The target is inorganic diphosphatase from Mycoplasma, an enzyme that splits pyrophosphate into phosphate. The site combines exposed strands with a neighboring helix, where hydrophobic side chains lie among glutamates.

Target sequence: MSKNNIVECFIEIAKHSNLKYECVDGKLKLDRVLFGSMVYPHNYGYISDTLAEDGDPLDVVVLSNFSVTPGTYLDCKILGSLEMVDSGEQDWKVIAIMDADPRLKHINSLDDVPQHWIAELRNFFESYKQLENKKVSLGNFISLEFTLSLIEESKTRWRTQRGE

Starting nanobody (VHH) sequence: EVQVVESGGGLVQPGGSLRLSCAASGFPSGSTIYNVGWYRQAPGNQHERVAIILGSGYTGYPDSVKGRFTISRDNAKNTGYLQMNSLKSEDTAVYYCAAQARDGPSTVYWGQGTQVTVSS

This is the structural model for those sequences.
């Protein structure tokens, strides 16, 4: 069975938190506490083995009724992405669900999720850097097919950098 | 109803050029083309992404076509384009356009494909 829409993700920020964690020398460490009073409405982190053009892994939001412990790796089903401009630079937030959650088996695209969750994500990302005096402009959502193309490019970039 | 129609395919010699067009119509609420992708499939192979252009203007290409193919879009005409230069025999395939409208459902609309054949 093809797994091209299932990727491994690492969770940095739990649903309903502003505490960002990272792994350093085998320890899970608090990296920072984010500025805003609005907390992340869903789990947030990055897709394993990816490299965006800015040198960081590709960001992901993992939609769920449940908070995921930061430092967890999990398999996620990709639904699409949100296109953003953050301080003049292109940015994408991949949107996914936990592959292991039986409640979400019927979800295959952004249109299948509760649409208020999508509204909450837009509202959050429009505002979350306001106290940092940074402006974020949102584009539209990008469908699964185009999102998979972005992910494939990021994985290729990651592999190429390693082969240097 | 939404229609996506490719055109511009044909037979060309190695080293030649073709320009594919992807005309979209019937998007909900009079919306315009937003994201465009070109994909191809040769007999016996899986689909391969060839180019994407996103609403922001971002373009992406796999290494197999980078530097030879250029995707573009004309929002006034609701049309996407793929300029293919320095064509090789391995570029022979049916080329499909995928289009997503600005605002609205995340549905991707596909054309029926146009044949590109590169042969001496």
């Amino acid at each position: 069975m093809s797994k091209n829409n299932i990727v491994e993700c690492f969770i940095e920020i739990a649903k309903h938190s502003n505490l960002k964690y990272e792994c350093v020398d085998g320890k899970l460490k608090l990296d920072r506490v984010l500025f805003g009073s609005m907390v992340y409405p869903h789990n947030y982190g990055y897709i394993s083995d990816t490299l965006a053009e800015d040198g960081d892994p590709l960001d992901v939001v993992v939609l769920s009724n449940f908070s995921v412990t930061p430092g967890t790796y999990l398999d996620c089903k990709i639904l699409g992405s949100l296109e953003m401009v953050d301080s003049g630079e292109q940015d994408w937030k991949v949107i996914a669900i936990m592959d292991a959650d039986p409640r979400l088996k019927h979800i295959n695209s952004l249109d299948d999720v509760p649409q208020h969750w999508i509204a909450e994500l837009r509202n959050f990302f429009e505002s979350y850097k306001q106290l940092e005096n940074k402006k974020v402009s949102l584009g539209n959502f990008i469908s699964l097919e185009f999102t998979l193309s972005l992910i494939e490019e990021s994985k290729t970039r990651w592999r190429t950098q390693r082969g240097e | 109803e939404v229609q996506v129609v490719e055109s511009g395919g044909g037979l060309v010699q190695p080293g030649g050029s073709l320009r594919l067009s992807c005309a979209a119509s019937g998007f909900p609420s009079g919306s315009t083309i937003y994201n465009v992708g070109w994909y191809r499939q040769a007999p016996g192979n899986q689909h391969e992404r060839v180019a994407i252009i996103l609403g922001s203007g971002y373009t992406g290409y796999p290494d197999s076509v980078k530097g030879r193919f250029t995707i573009s879009r004309d929002n006034a005409k609701n049309t996407g384009y793929l300029q293919m230069n320095s064509l090789k025999s391995e570029d022979t395939a049916v080329y499909y356009c995928a289009a997503q409208a600005r605002d609205g459902p995340s549905t991707v609309y596909w054309g029926q494909g146009t044949q590109v054949t590169v042969s001496s």

Numbering runs sequentially along each chain, without an antibody scheme. All structures and binding outcomes here come from computation, not measurement.

At the start, the binder's CDR1 meets target E83, N140 and F146. Its CDR2 covers target W92, I142, F146 and L150, while CDR3 hydrogen-bonds along the stretch from N140 to S143. Framework residues rest against the helix.

What happens when the CDR2 replacements I52Y and L54W are made together?

Result: The mutant is expected to be a much weaker binder than the starting design. Binder I52 lies against target F146, S149 and L150, and Y52 trades all that for a hydrogen bond to E153. W54 reaches target E83 but loses F146, and binder Y58 lets go of L150 and E153. The larger rings probably fit this surface poorly, though either could be responsible.

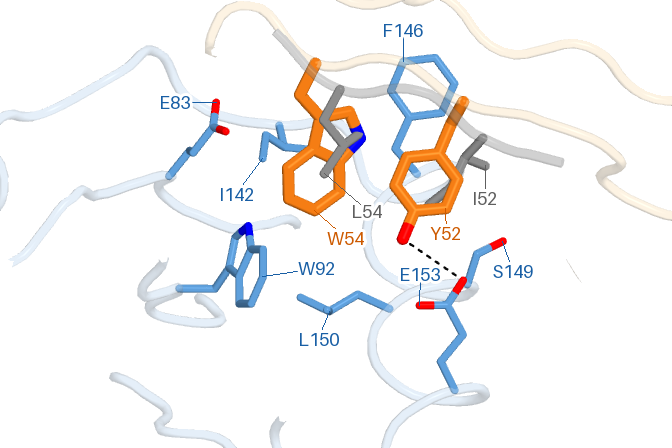
I52Y and L54W near target W92, F146, L150 and E153, with old side chains gray, new ones orange and target residues blue. In every panel, a dashed line is a polar contact in that particular model; the text follows the consensus of the predictions, so the two can differ.

How does N35H, in CDR1, affect the starting design?

Result: Predicted binding is about the same. Binder N35 touches target F146; histidine keeps that contact, reaches I142 and hydrogen-bonds to the F141 backbone. However, binder Y34 loses its hydrogen bonds to target E83 and N140, and L54 leaves F146. Gains and losses may cancel, and the starting design stays.

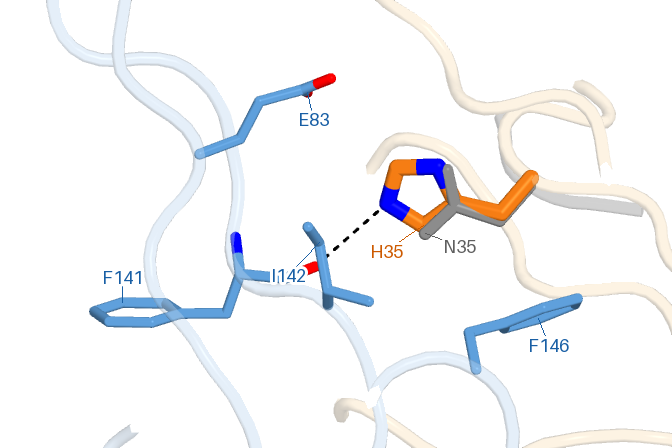
N35H beside target F141, I142 and F146.

What about G37L in CDR1 with Y58K in CDR2?

Result: This pair is predicted to destabilize the complex. Leucine adds packing against target E145 and F146 where glycine had almost none, but framework Y39 loses its contacts with E145 and S149. Lysine forms a salt bridge to target E53 at the cost of the tyrosine's packing against W92 and L150 and its hydrogen bond to E153. The new contacts apparently do not repay the old.

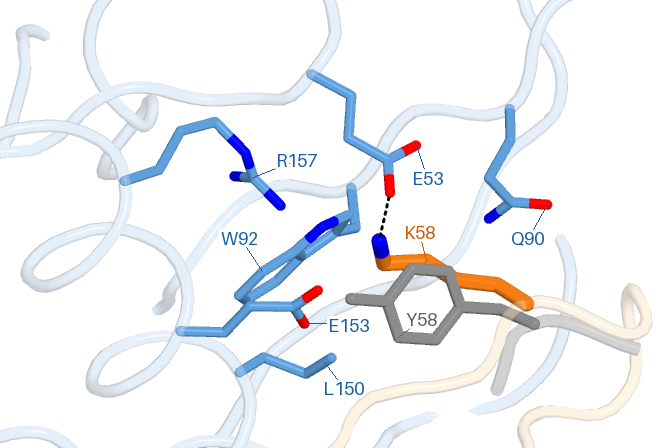
Y58K among target E53, W92, L150 and E153.

What does N35H do when joined by A101P in CDR3?

Result: The mutant comes out ahead in the prediction and becomes the best design so far, carrying both replacements forward. H35 again contacts target F141, I142 and F146, and binder A98 now touches F146. Neither alanine nor proline at 101 makes a lasting target contact. Since N35H alone changed little, the proline seems to matter, perhaps because its ring holds CDR3 in a suitable shape.

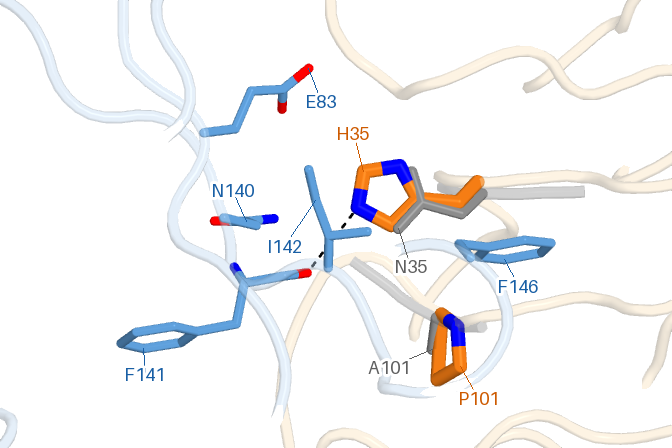
N35H and A101P with target N140, F141, I142 and F146.

How do G55N in CDR2 and S106G in CDR3 fare?

Result: A weaker binder is expected than the best design so far. Binder 55 only grazes target E83 as either residue. Glycine at 106 loses the backbone hydrogen bond that serine made to target D111. Removing one glycine may strain CDR2, and adding another may loosen CDR3, but these effects cannot be separated here.

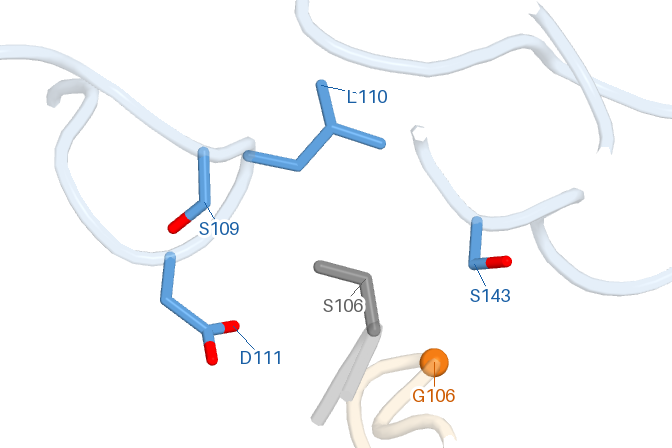
S106G near target S109, L110, D111 and S143.

What follows from Y58L alone, in CDR2?

Result: The replacement is predicted to destabilize the complex. Binder Y58 rests against target W92 and L150 and hydrogen-bonds to E153, whereas leucine merely skims Q90, W92 and L150. Hydrophobic character alone seems insufficient here, as leucine lacks both the reach and the hydroxyl of tyrosine.

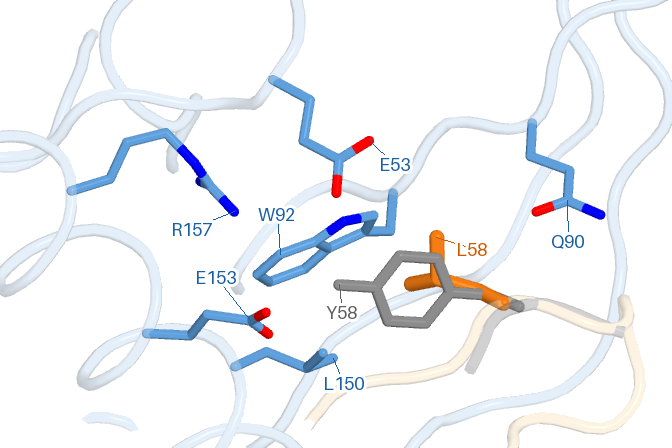
Y58L with target Q90, W92, L150 and E153.

What if G55S in CDR2 accompanies Q100Y in CDR3?

Result: This mutant comes out far behind in the prediction. Binder G55 has little contact with the target, but Q100 hydrogen-bonds to the backbones of target F141 and S143 and to the S143 side chain. A bulky tyrosine is unlikely to reproduce the amide's bonds. The mutant cannot be placed reliably on the target, so its contacts are unknown and G55S may share the blame.

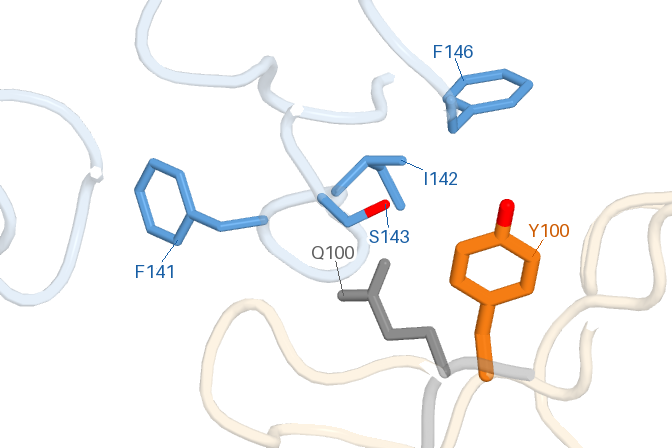
Q100Y beside target F141, I142, S143 and F146.

How does CDR1 respond to the charged pair Y34D and G37K?

Result: The pair is predicted to destabilize the complex severely. Binder Y34 hydrogen-bonds to target E83 and leans on N140, while G37 sits at the edge of F146. No dependable binding arrangement emerges for the mutant. Aspartate might repel E83, and lysine might force bulk and charge against F146, but both explanations are conjecture.

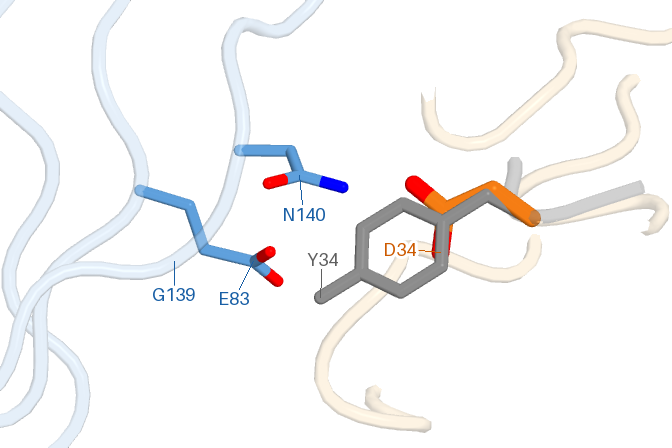
Y34D, overlaid on the earlier design's pose, near target E83, G139 and N140.

What is the effect of G60T in CDR2?

Result: The mutant is expected to be a stronger binder, and G60T joins N35H and A101P in the best design so far. Glycine scarcely reaches target E153, whereas threonine hydrogen-bonds to it. A hydroxyl suits a carboxylate partner, which plausibly explains the gain. Framework Y39 also picks up target F146, although binder L54 and Y58 both lose W92, and Y58 loses L150.

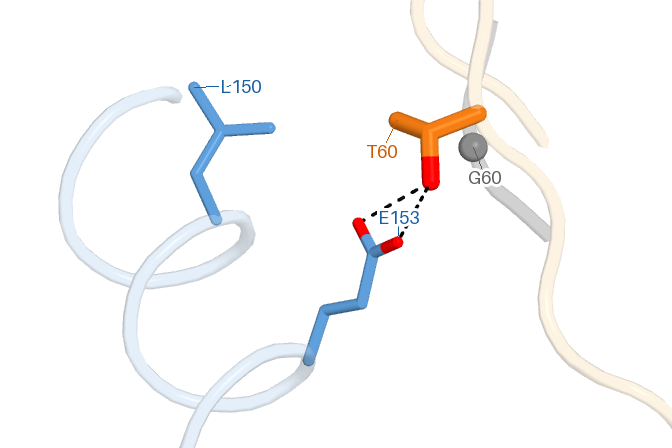
G60T next to target L150 and E153.

Where do Y34E in CDR1 and S56G in CDR2 leave the design?

Result: It comes out about level in the prediction, and neither replacement is kept. E34 still touches target N140, but puts a negative charge near E83 in place of a hydrogen bond. G56 loses the serine's side-chain bonds to target E83 and Q90 while retaining the backbone bond to E83. Those side-chain bonds appear to contribute little overall.

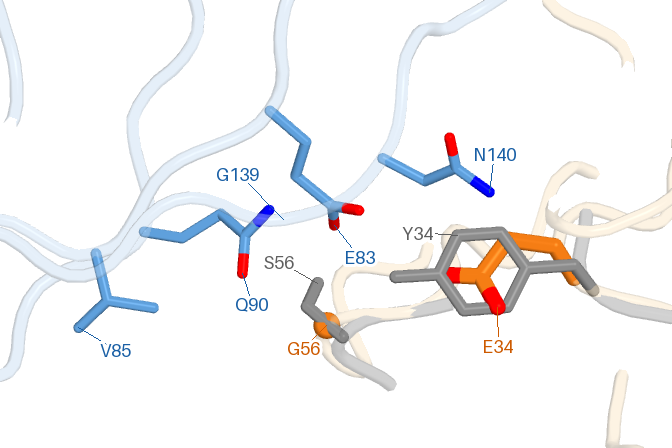
Y34E and S56G with target E83, Q90 and N140.

And if S56G is paired with R102S in CDR3?

Result: No real change in stability is predicted. Binder 56 keeps its backbone hydrogen bond to target E83, and binder 102 keeps its own to N140. Such bonds need no particular side chain, which may explain the tolerance. Elsewhere in CDR3, Q100 gains contact with target F146 as V108 loses it. The pair is not retained.

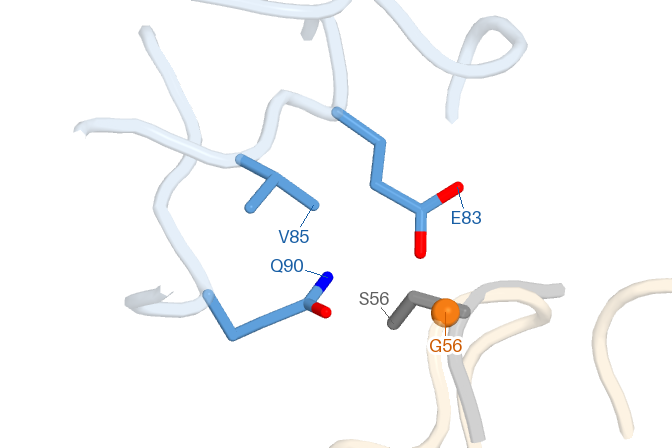
S56G near target E83, V85 and Q90.

What comes of S56T in CDR2 with T107I in CDR3?

Result: The mutant is expected to bind about as well as the best design so far, which stays in place. Threonine preserves the serine's hydrogen bonds to target E83 and Q90 and adds contact with V85, without evident benefit. Binder 107 hardly meets target S143 before or after.

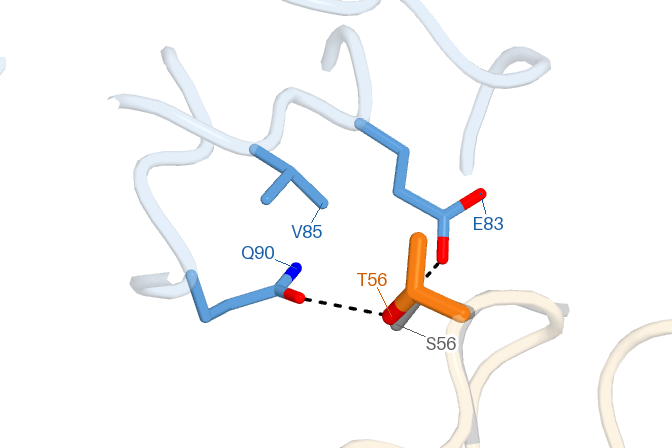
S56T beside target E83, V85 and Q90.

How does shortening a CDR2 side chain with I52V play out?

Result: The mutant comes out behind in the prediction. Both isoleucine and valine lie against target F146, so the contacts do not explain the difference. Valine, one carbon smaller, may fill the space less snugly. Together with the earlier mutant containing I52Y, this suggests a position sensitive to size and shape.

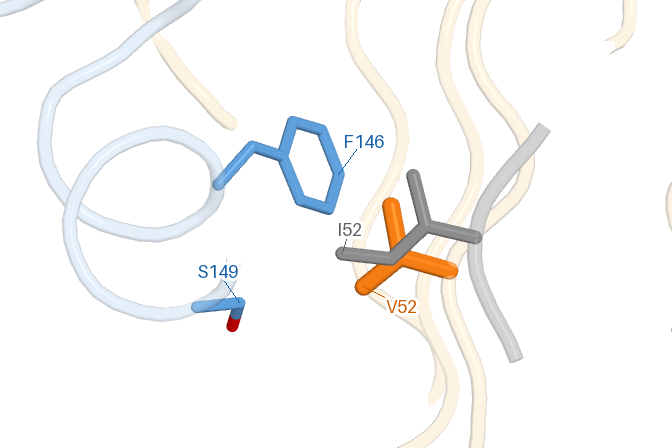
I52V with target F146 and S149.

What do V36L in CDR1 and T107N in CDR3 change?

Result: Predicted binding holds steady, and neither is carried forward. Binder 36 remains on the fringe of target F146, and 107 shifts from brushing S143 to brushing D111. Both seem too peripheral to matter much, though binder S56 does lose its packing against target E83.

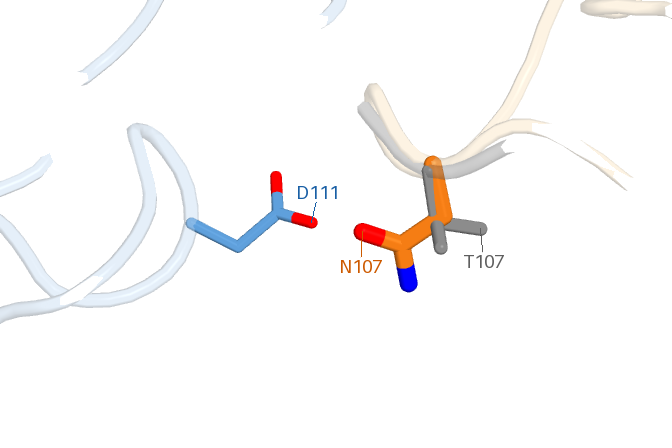
T107N near target D111.

How do the neighboring CDR3 replacements T107S and V108I compare?

Result: They are predicted to leave the complex about as stable as before, and are set aside. S107 has no persistent target contact, and threonine had little to lose. I108 covers target E145 and F146 just as valine does, so its extra carbon apparently adds little. Binder P105 also gains contact with target F141.

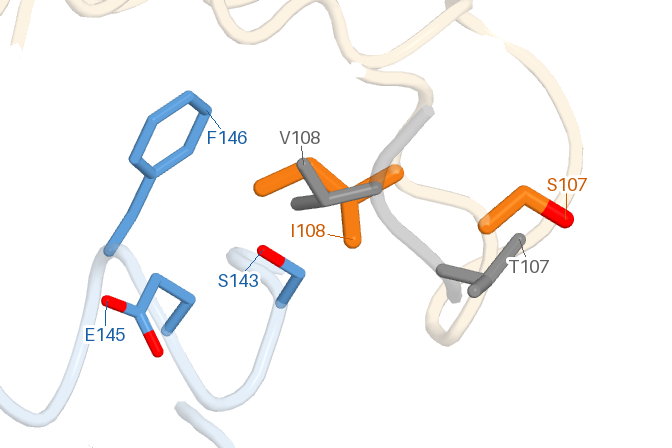
T107S and V108I with target S143, E145 and F146.

What happens when R102V removes a positive charge from CDR3?

Result: The prediction is essentially a tie, and arginine stays. Valine maintains the backbone hydrogen bond to target N140, as serine did earlier. With such different residues tolerated, binder 102 probably contributes through its main chain.

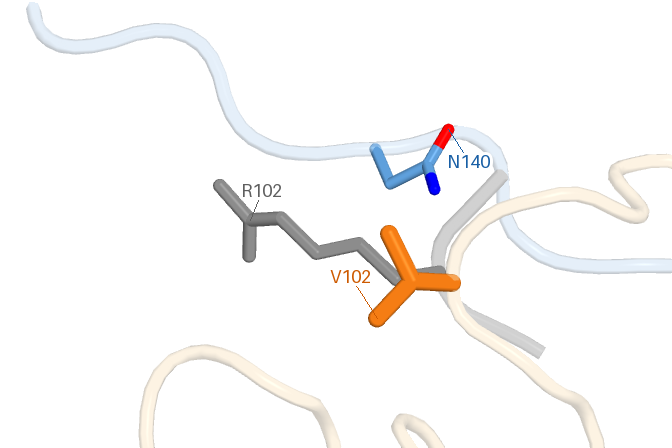
R102V beside target N140.

What about Y34E in CDR1, this time with T60S in CDR2?

Result: The mutant is expected to be neither stronger nor weaker as a binder, and is not adopted. Serine keeps the hydrogen bond to target E153, consistent with the hydroxyl being the useful feature at binder 60. E34 again sits near the like charge of target E83, but hydrogen-bonds to N140, while binder R102 loses its bond there.

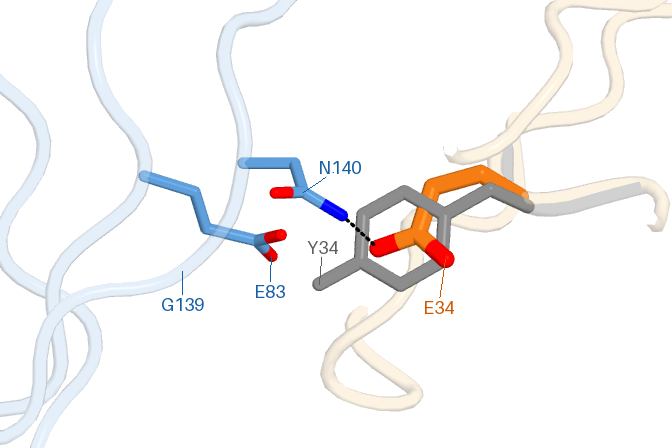
Y34E near target E83, G139 and N140.

What results from H35N, a reversion in CDR1, together with S56L in CDR2?

Result: The pair is predicted to stabilize the complex, and both replacements are kept. L56 gives up the serine's side-chain hydrogen bonds, retains the backbone bond to target E83 and extends its packing from E83 to V85 and G139. N35 loses target I142 but still bonds to the F141 backbone and touches F146. Binder Y34 regains its bond to the target's N140 backbone, and Q100 meets F146. Leucine's broader nonpolar contact is a plausible cause, although it is never tested alone.

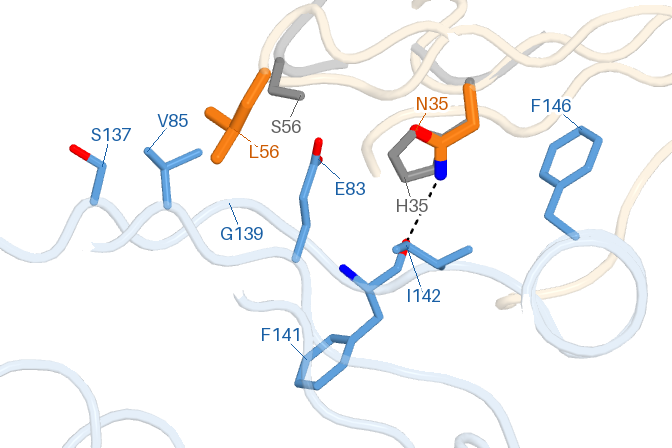
H35N and S56L among target E83, V85, G139, F141 and F146.

This mutant is the best design overall and is expected to be a much stronger binder than the start. It differs by S56L, G60T and A101P, with position 35 restored to asparagine.

Final sequence: EVQVVESGGGLVQPGGSLRLSCAASGFPSGSTIYNVGWYRQAPGNQHERVAIILGLGYTTYPDSVKGRFTISRDNAKNTGYLQMNSLKSEDTAVYYCAAQPRDGPSTVYWGQGTQVTVSS

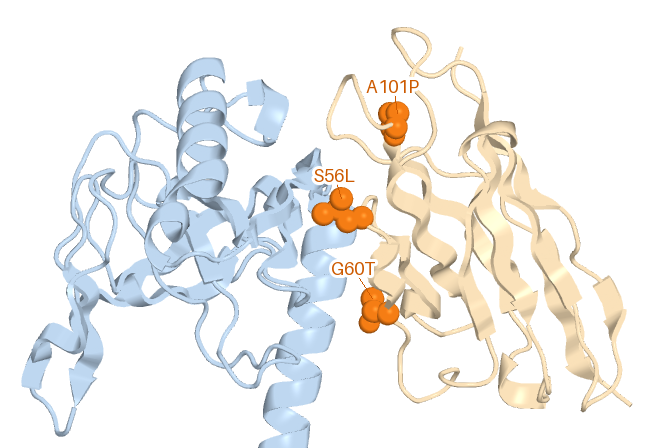
The whole final complex, with the target pale blue, the binder pale orange and side chains that differ from the start as orange spheres.

The predictions favor a binder that fits closely around target I142, F146 and L150 and supplies hydrogen bonds to the nearby backbone and glutamates. Binder I52 and L54 provide aliphatic packing, while the amides of N35 and Q100 meet the target's F141 backbone. Tyrosine is preferred to leucine at binder 58, and a small hydroxyl side chain at 60 suits target E153. The leading design also has leucine at 56, against target V85 and G139, and proline at 101, which may shape CDR3. Framework Y39, R49 and W110 support the interface along the helix.

Binder 102 and 107 tolerate varied side chains, and 34 accepts glutamate in the pairs tried. The predictions argue against shortening I52 or giving up the ring at 58. With less certainty, because the replacements came in pairs, they also disfavor large aromatics at 52, 54 and 100, long side chains at 37, aspartate at 34, glycine at 106 and replacing G55.